Scientist: One leucine, in a loop of the target, has several nanobody side chains gathered around it. What are these proteins?

Colleague: The target is the NAD-dependent 6-phosphogluconate dehydrogenase (gndA) of Haloferax volcanii, and the binder is a 127-residue nanobody. All structures and binding effects here are model predictions, so experiments might show something different.

Scientist: Here are the sequences, numbered sequentially along each chain rather than by an antibody scheme.

Target: MQLGVIGLGRMGRIVVDRVLDAGHEVVAFDLSAEAVAAAADAGAEPADSVADLVDRLGDDKRIWLMVPAGDAVDATLDDLDPHLDGDDVVVDGGNSHFEESVRRAEACSAAYLDCGTSGGPAGAELGFSLMVGGPQWAYDELTPVFDAVATGPDGHGHMGDSGSGHYVKMVHNGVEYALMQAYGEGFELLAEGRYDLDLESVAKTWNNGAVIRSWLLELCEEAFREEGSDLGDVDDHVAGGSTGTWTVQEALEQEVPVPLIYQSLAERFGSRADDRFSRRLANRLRYGFGRHEVARKDD

Starting binder: QVQLVETGGGLVQPGGSLRLSCTASGFTFSKYAMNWVRQAPGKGLEWLSFISWSGGSHEYADSVKGRFTISRDNAKNTLYLQMNSLQPDDTAVYFCARLTFKDNPYDGQQTMTFDVWGQGTQVTVSS

A model of the two together, with the target as the first chain:
């Protein structure tokens, strides 16, 4: 089939390359001329604008968006909407908040599929896990594209109504935060515990038959191989957290307890502070209630 | 050596018009999407408009839609902003900025950033 792709960053290029390798045709556009030229070198038909991309597509347009979340999605849809009707399908393969995807689905002249995409840059080799929300008929029509982009026959699925794809992906990222924190705590205990351990070897052994095996654990093994068991000079500042924040907010709204996800997000926030006011106050209060010596920053 | 230089600012009466120019040097201008951004006194940066590398796609902030027109001349390495129906709250320093993208190495998600800025040009709308 013929697919329009808008957004040719690293993830968007993976979509283009996999769809082309499956024998489909791609019309590609990006705000970077260099990105468009690279996609054309790979076999895509280049477009020089959104309007040009739409003109090169036949009737019943099928368009995959892989642009940054937020205003970029809305700007792209504003550019597309004059050219769209109810027989067309737009897939938002980005990382939008699910409520934004519901709003966009209601406003879009085409059928709108929100597609949570997991696998990161490794998706080039392995394919992605795709969590798709929106009209069943639109999902079914795009199955040949999802087959091309996904990791395998069970690597994509229709989750439910509009917003459900990005919702399920959001929750996945919340679970990921909790798993990362749990692995981190376990390896820290091993690193600072009573035995002198090769943590690469521990991670490898665990990932070959233990019940906690995972892709995240494979990345732990790689990190210890590359950095050593002490992690070298890797910093303890943990950035990010937007999807974890969304997960906790949704859980609070639904009154569903997610204490492990919540605590993992709090640990990320704590990692960004060198001098915690709360700890300085707690330390001063120990002096006020007891006979404890107060540590001063100059010491 | 990469440089953007804005010109065309000045004092104008309410309802008036100005045309800003941004001249690029030190890079291949026709490969980049370009933006206009402004900063009113005591305020943060406000994005106004972008235009794609070919000039074929553009968008505007709601605050200026219908009054401002972005354009570019790739042969002259120049970005333009035509500003009509100016009001006192359009008073700001106006910047042109080059758009680039930065990939998150962990998940491959992309963010937009402005990696080259001009020095800005002052626009003052007053009686």
């Amino acid at each position: 089939m013929q697919l329009g792709v808008i957004g040719l960053g690293r993830m968007g290029r993976i979509v283009v390359d996999r769809v082309l390798d499956a024998g489909h045709e791609v019309v590609a556009f990006d705000l970077s001329a260099e990105a468009v030229a690279a996609a054309a070198d790979a076999g895509a038909e280049p477009a020089d604008s959104v309007a040009d991309l739409v003109d090169r597509l036949g009737d019943d347009k099928r368009i995959w968006l892989m642009v940054p979340a937020g205003d970029a999605v809305d700007a792209t849809l504003d550019d597309l909407d004059p050219h769209l009707d109810g027989d067309d399908v737009v897939v938002d393969g980005g990382n939008s908040h699910f409520e934004e995807s519901v709003r966009r689905a209601e406003a879009c002249s085409a059928a709108y599929l929100d597609c949570g995409t997991s696998g990161g840059p490794a998706g080039a080799e392995l394919g992605f896990s795709l969590m798709v929300g929106g009209p069943q008929w639109a999902y079914d029509e795009l199955t040949p594209v999802f087959d091309a982009v996904a990791t395998g026959p069970d690597g994509h699925g229709h989750m439910g109504d509009s917003g459900s794809g990005h919702y399920v992906k959001m929750v996945h990222n919340g679970v990921e935060y909790a798993l990362m924190q749990a692995y981190g705590e376990g390896f820290e205990l091993l690193a600072e515990g009573r035995y002198d351990l090769d943590l690469e070897s521990v991670a490898k052994t665990w990932n070959n038959g233990a019940v906690i095996r995972s892709w995240l654990l494979e990345l732990c093994e790689e990190a210890f191989r590359e950095e050593g068991s002490d992690l070298g000079d890797v910093d303890d500042h943990v950035a990010g957290g937007s999807t974890g924040t969304w997960t906790v907010q949704e859980a609070l709204e639904q009154e569903v307890p997610v204490p492990l996800i919540y605590q993992s997000l709090a640990e990320r926030f704590g990692s960004r502070a060198d001098d915690r006011f709360s700890r300085r106050l707690a330390n001063r209060l120990r002096y006020g209630f007891g006979r404890h010596e107060v540590a001063r920053k100059d010491d | 050596q990469v440089q953007l230089v804005e010109t065309g600012g000045g004092l104008v009466q309410p309802g008036g018009s100005l045309r800003l120019s941004c001249t690029a040097s030190g890079f291949t201008f026709s490969k980049y999407a370009m933006n206009w951004v402004r900063q009113a006194p005591g305020k943060g940066l406000e994005w106004l408009s972008f235009i794609s590398w070919s000039g074929g796609s553009h968008e505007y902030a709601d605050s200026v839609k219908g009054r401002f027109t972005i354009s570019r001349d790739n042969a002259k390495n120049t970005l333009y902003l035509q500003m009509n129906s100016l009001q006192p709250d359009d008073t700001a320093v106006y910047f042109c900025a080059r758009l680039t993208f930065k990939d998150n190495p962990y998940d491959g998600q992309q963010t937009m950033t402005f990696d080259v800025w001009g020095q800005g040009t002052q626009v003052t709308v007053s009686s």

How do they meet?

Colleague: That leucine is target Leu31, surrounded by binder Phe50 and Trp53 from CDR2 and Leu99 and Phe101 from CDR3. Each variant is built on, and compared with, the template, meaning the best design so far.

Scientist: What does Y106V do in CDR3?

Colleague: Predicted binding is greatly reduced. Binder Tyr106 hydrogen-bonds to target Glu176, which valine's side chain cannot do. The variant has no reliably modelled placement, so the cause is uncertain. Tyrosine stays.

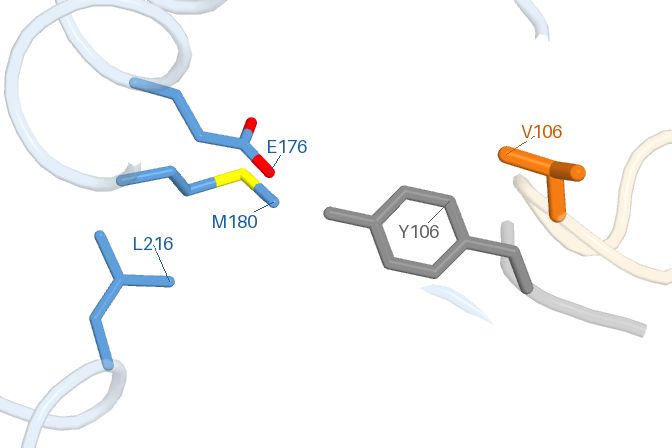
Y106V is shown with target Glu176, Met180 and Leu216, with the old side chain gray, the new one orange and target residues blue. The close-ups each come from a single predicted structure, whose polar contacts are dashed; a bond that most other predictions lack is treated as absent in the text.

Scientist: And A33T, in CDR1?

Colleague: It is predicted to boost binding greatly, and becomes the template. Binder Ala33 only grazes target Leu31, whereas threonine rests against it and hydrogen-bonds to its backbone. Having both a methyl and a hydroxyl probably suits this spot. The gain comes although binder Lys31 loses a backbone hydrogen bond to target Ala33, and binder Gln110 eases off target Pro68.

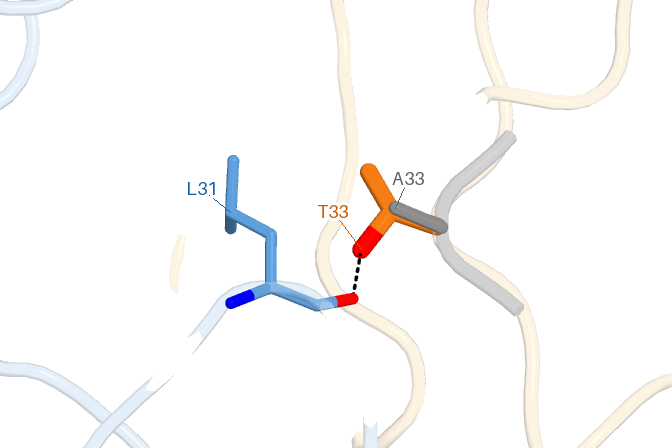
A33T is shown beside target Leu31.

Scientist: What about H58F+D107F?

Colleague: Predicted affinity is lower, so neither is kept. In CDR2, either residue at 58 hardly reaches target Asp79. In CDR3, either residue at 107 only brushes target Met11 and Pro121. The phenylalanines seem to find little to bury against, but their effects cannot be separated.

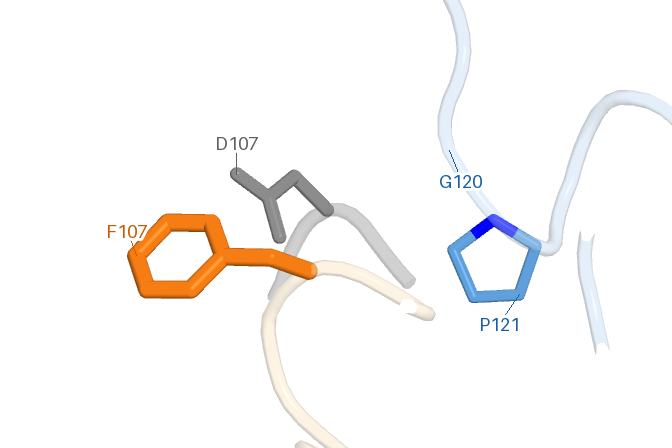
D107F is shown with target Gly120 and Pro121.

Scientist: How does S54L+S57V fare in CDR2?

Colleague: The pair is predicted to be very harmful and is dropped. Binder Ser54 hydrogen-bonds to the backbone of target Asp48, and binder Ser57 to target Asp79 and the backbone of Val50. Removing both hydroxyls plausibly costs those bonds, though there is no trustworthy modelled complex to inspect.

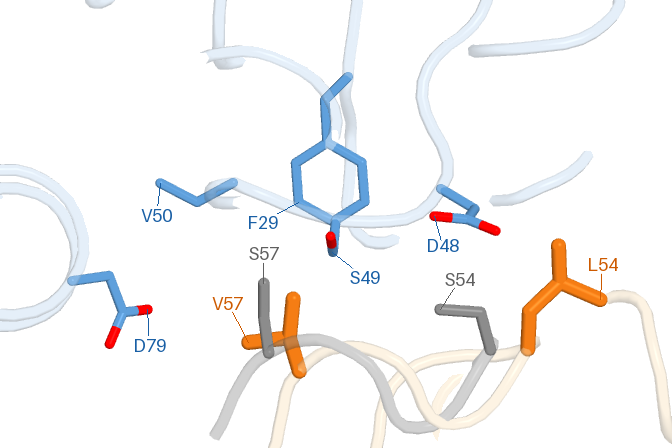
S54L+S57V is shown with target Phe29, Asp48, Ser49, Val50 and Asp79.

Scientist: And H58Y+E59H, in the same loop?

Colleague: Predicted binding is improved, and both join the template. Binder Glu59 lies against target Ala75, with its negative charge close to that of target Asp78. Histidine touches both residues, while binder Tyr58, like the histidine it replaces, scarcely meets target Asp79. Relief of charge repulsion is a reasonable inference, but neither replacement is isolated.

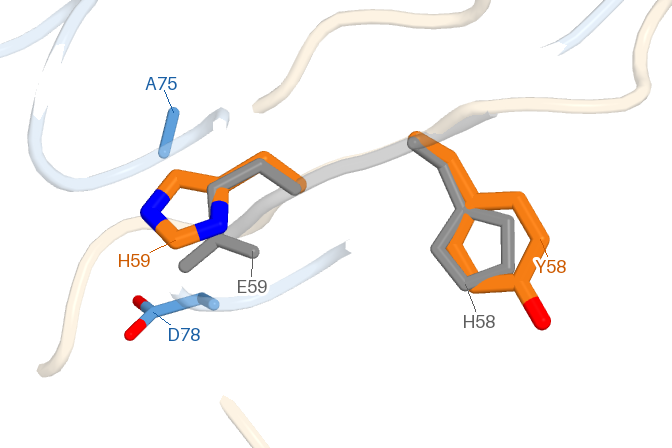
H58Y+E59H is shown with target Ala75 and Asp78.

Scientist: What happens with Q110K in CDR3?

Colleague: Predicted affinity is much lower, so glutamine stays. Binder Gln110 skims target Gly9 and Pro68; lysine leans on Pro68 and forms a salt bridge with target Asp30. Elsewhere, binder Thr33, Ser54 and Ser57 lose contacts while His59 and Phe101 gain some. An attractive local pairing may come at a cost across the interface.

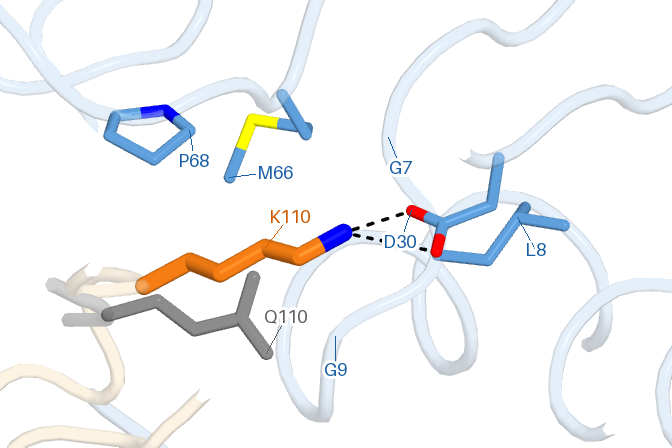
Q110K is shown with target Gly9, Asp30 and Pro68.

Scientist: And Q110Y?

Colleague: Predicted binding is essentially unchanged, and the template stands. Tyrosine spreads over target Gly7, Leu8, Gly9 and Pro68 and hydrogen-bonds to Asp30, while binder Ser57 loses its bond to target Asp79. There appears to be room for a ring, but filling it brings no net gain.

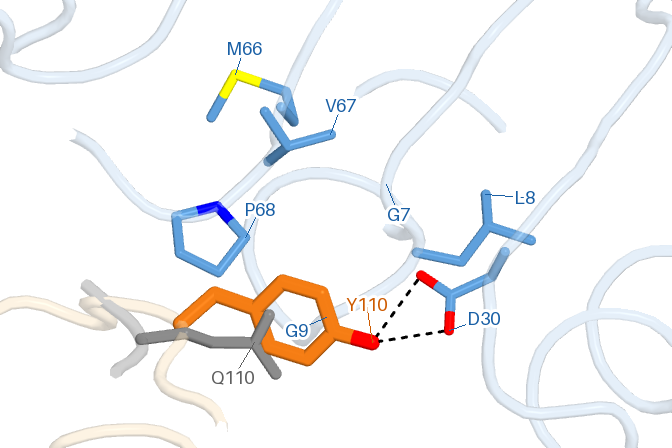
Q110Y is shown with target Gly7, Leu8, Gly9, Asp30 and Pro68.

Scientist: What does D103E do, also in CDR3?

Colleague: It is predicted to be harmless, with no real benefit, and is not kept. Binder Asp103 barely reaches target Arg10, whereas the longer glutamate makes a salt bridge to it. The cost of desolvating and ordering two flexible side chains may cancel the attraction.

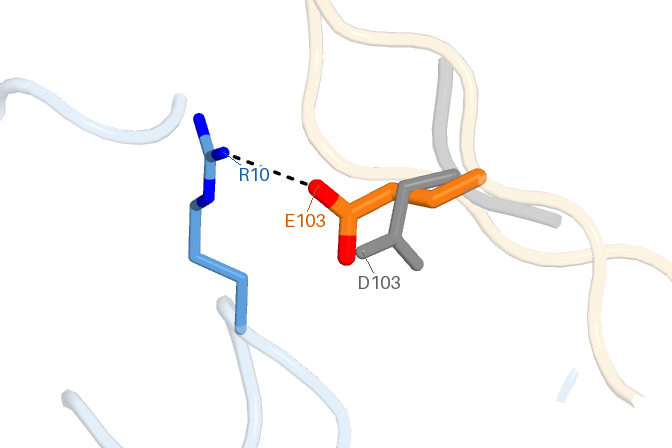
D103E is shown beside target Arg10.

Scientist: How about Q110R?

Colleague: Predicted affinity is slightly higher, making this the template. In place of glutamine's faint contacts, arginine lies against target Gly9 and forms a salt bridge with target Asp30. Lysine makes that bridge too, so charge alone is no explanation. Perhaps the flat guanidinium group reaches the aspartate without unsettling the other binder loops.

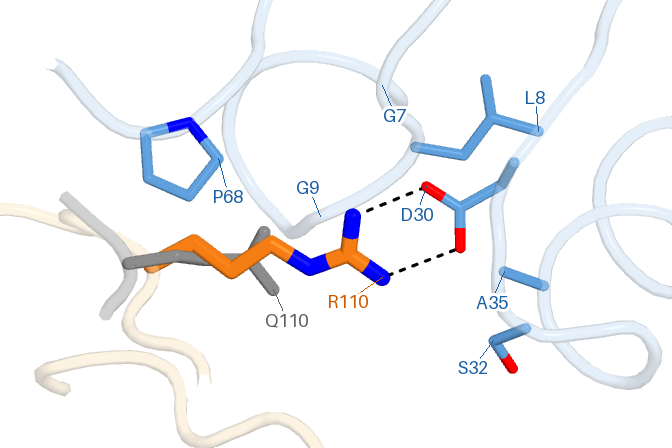
Q110R is shown with target Gly9, Asp30, Ser32 and Pro68.

Scientist: And H59L+D103Y?

Colleague: Together they are predicted to diminish binding, so both are dropped. Leucine keeps histidine's contact with target Ala75 but loses Asp78. Binder Asp103 touches target Arg10 in this template, and tyrosine adds Gly9. Meanwhile, binder Phe101 comes away from target Leu31 and Ser32. That loss may matter, but neither replacement can be blamed alone.

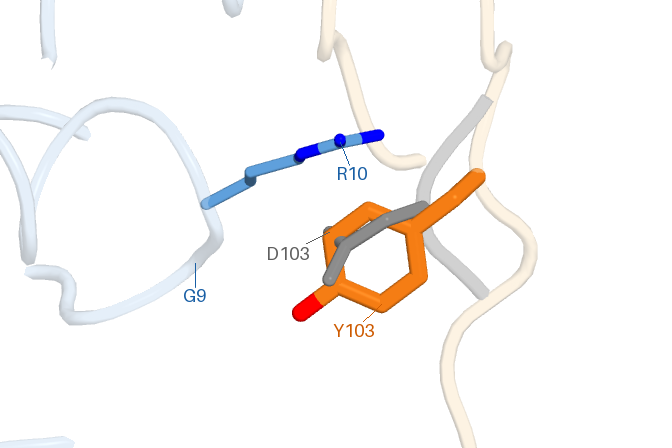
D103Y is shown with target Gly9 and Arg10.

Scientist: What comes of F50I in CDR2?

Colleague: Predicted binding is about the same, and phenylalanine stays. Isoleucine nearly gives up the ring's contact with target Leu31, suggesting that this contact is dispensable. Elsewhere, binder His59 takes over from Ser57 in bonding to target Asp79, and binder Tyr106 regains a bond to target Glu176 that the template lacks.

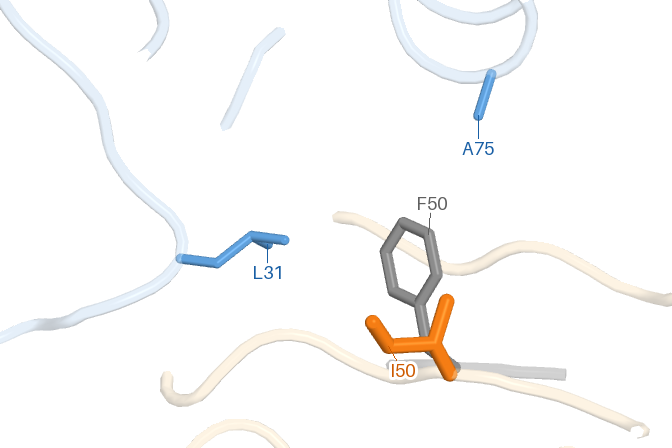
F50I is shown with target Leu31 and Ala75.

Scientist: What about S57V by itself?

Colleague: It is predicted to be neutral and is not carried forward. Valine trades serine's hydrogen bonds for packing against target Phe29 and Ser49, while binder His59 gains bonds to target Ala75 and Asp79. This points to S54L, or the combination, as the trouble in S54L+S57V, although the templates differ.

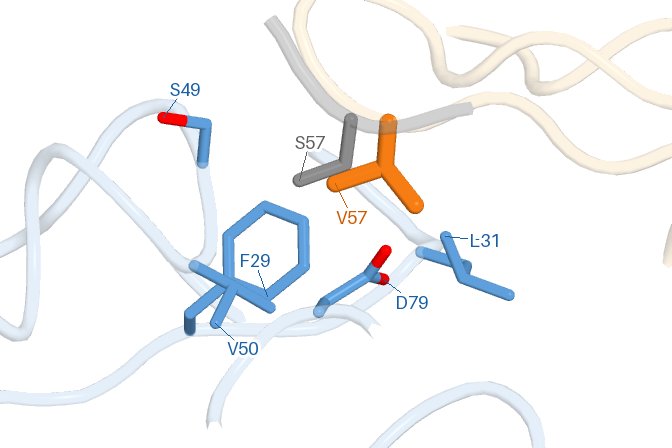
S57V is shown with target Phe29, Ser49, Val50 and Asp79.

Scientist: And F50Y?

Colleague: Predicted affinity hardly moves, so the template is retained. Either ring sits against target Leu31, and the added hydroxyl seems to be tolerated without finding a partner. The bond from binder Tyr106 to target Glu176 returns here too.

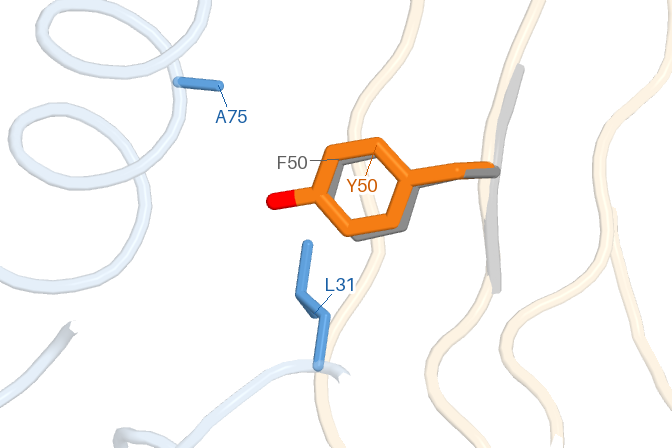
F50Y is shown with target Leu31 and Ala75.

Scientist: What does S52M do in CDR2?

Colleague: It is predicted to diminish binding sharply, and serine stays. Binder Ser52 makes only glancing contact with target Phe29, Leu31 and Asp48. Methionine presses against Phe29, Asp48 and Ser49, but binder Trp53 loses target Phe29 and Val36, and binder Thr33 loses its packing on Leu31. The longer side chain probably crowds its neighbours out of position, despite some new hydrogen bonds nearby.

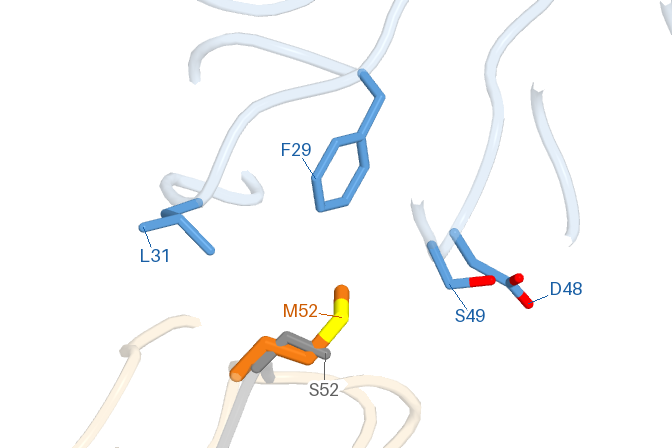
S52M is shown with target Phe29, Leu31, Asp48 and Ser49.

Scientist: Which design ranks highest overall?

Colleague: The one carrying A33T+H58Y+E59H+Q110R. Its predicted binding is greatly improved over the start, and its interface is modelled with confidence.

Final binder: QVQLVETGGGLVQPGGSLRLSCTASGFTFSKYTMNWVRQAPGKGLEWLSFISWSGGSYHYADSVKGRFTISRDNAKNTLYLQMNSLQPDDTAVYFCARLTFKDNPYDGQRTMTFDVWGQGTQVTVSS

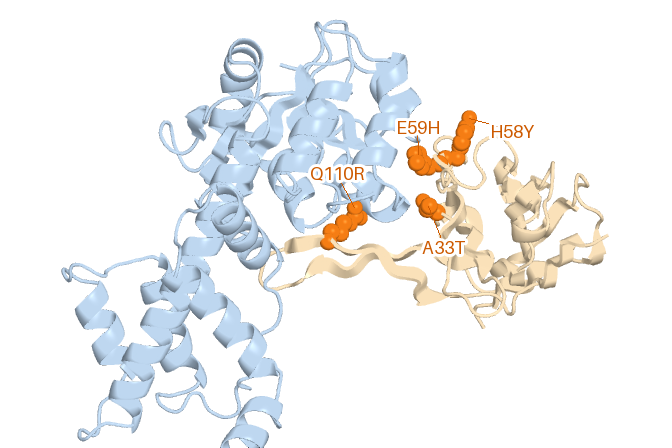
The final complex is shown with the target pale blue, the binder pale orange and side chains that differ from the start as orange spheres.

Scientist: So what does this target want from a binder?

Colleague: The predictions favor a close fit around target Leu31. Binder Thr33 offers both packing and a backbone hydrogen bond, and gives the clearest gain. Binder Trp53, Leu99 and Phe101 supply hydrophobic surface, though their roles rest on modelled contacts alone. Position 50 accepts phenylalanine, tyrosine or isoleucine.

Elsewhere on the binder, they favor a small residue at 52, probably serine at 54, and tyrosine over valine at 106, even though its hydrogen bond comes and goes. Position 57 takes serine or valine. Near target Asp78 and Asp79, they prefer binder Tyr58 with His59 to the original pair with its acidic glutamate. Facing target Asp30, arginine at 110 has a slight edge.

They argue against methionine at 52, lysine at 110, and the paired, more hydrophobic replacements S54L+S57V, H58F+D107F and H59L+D103Y. An extra salt bridge or broader contact does not by itself raise predicted affinity, so each needs weighing against what shifts elsewhere.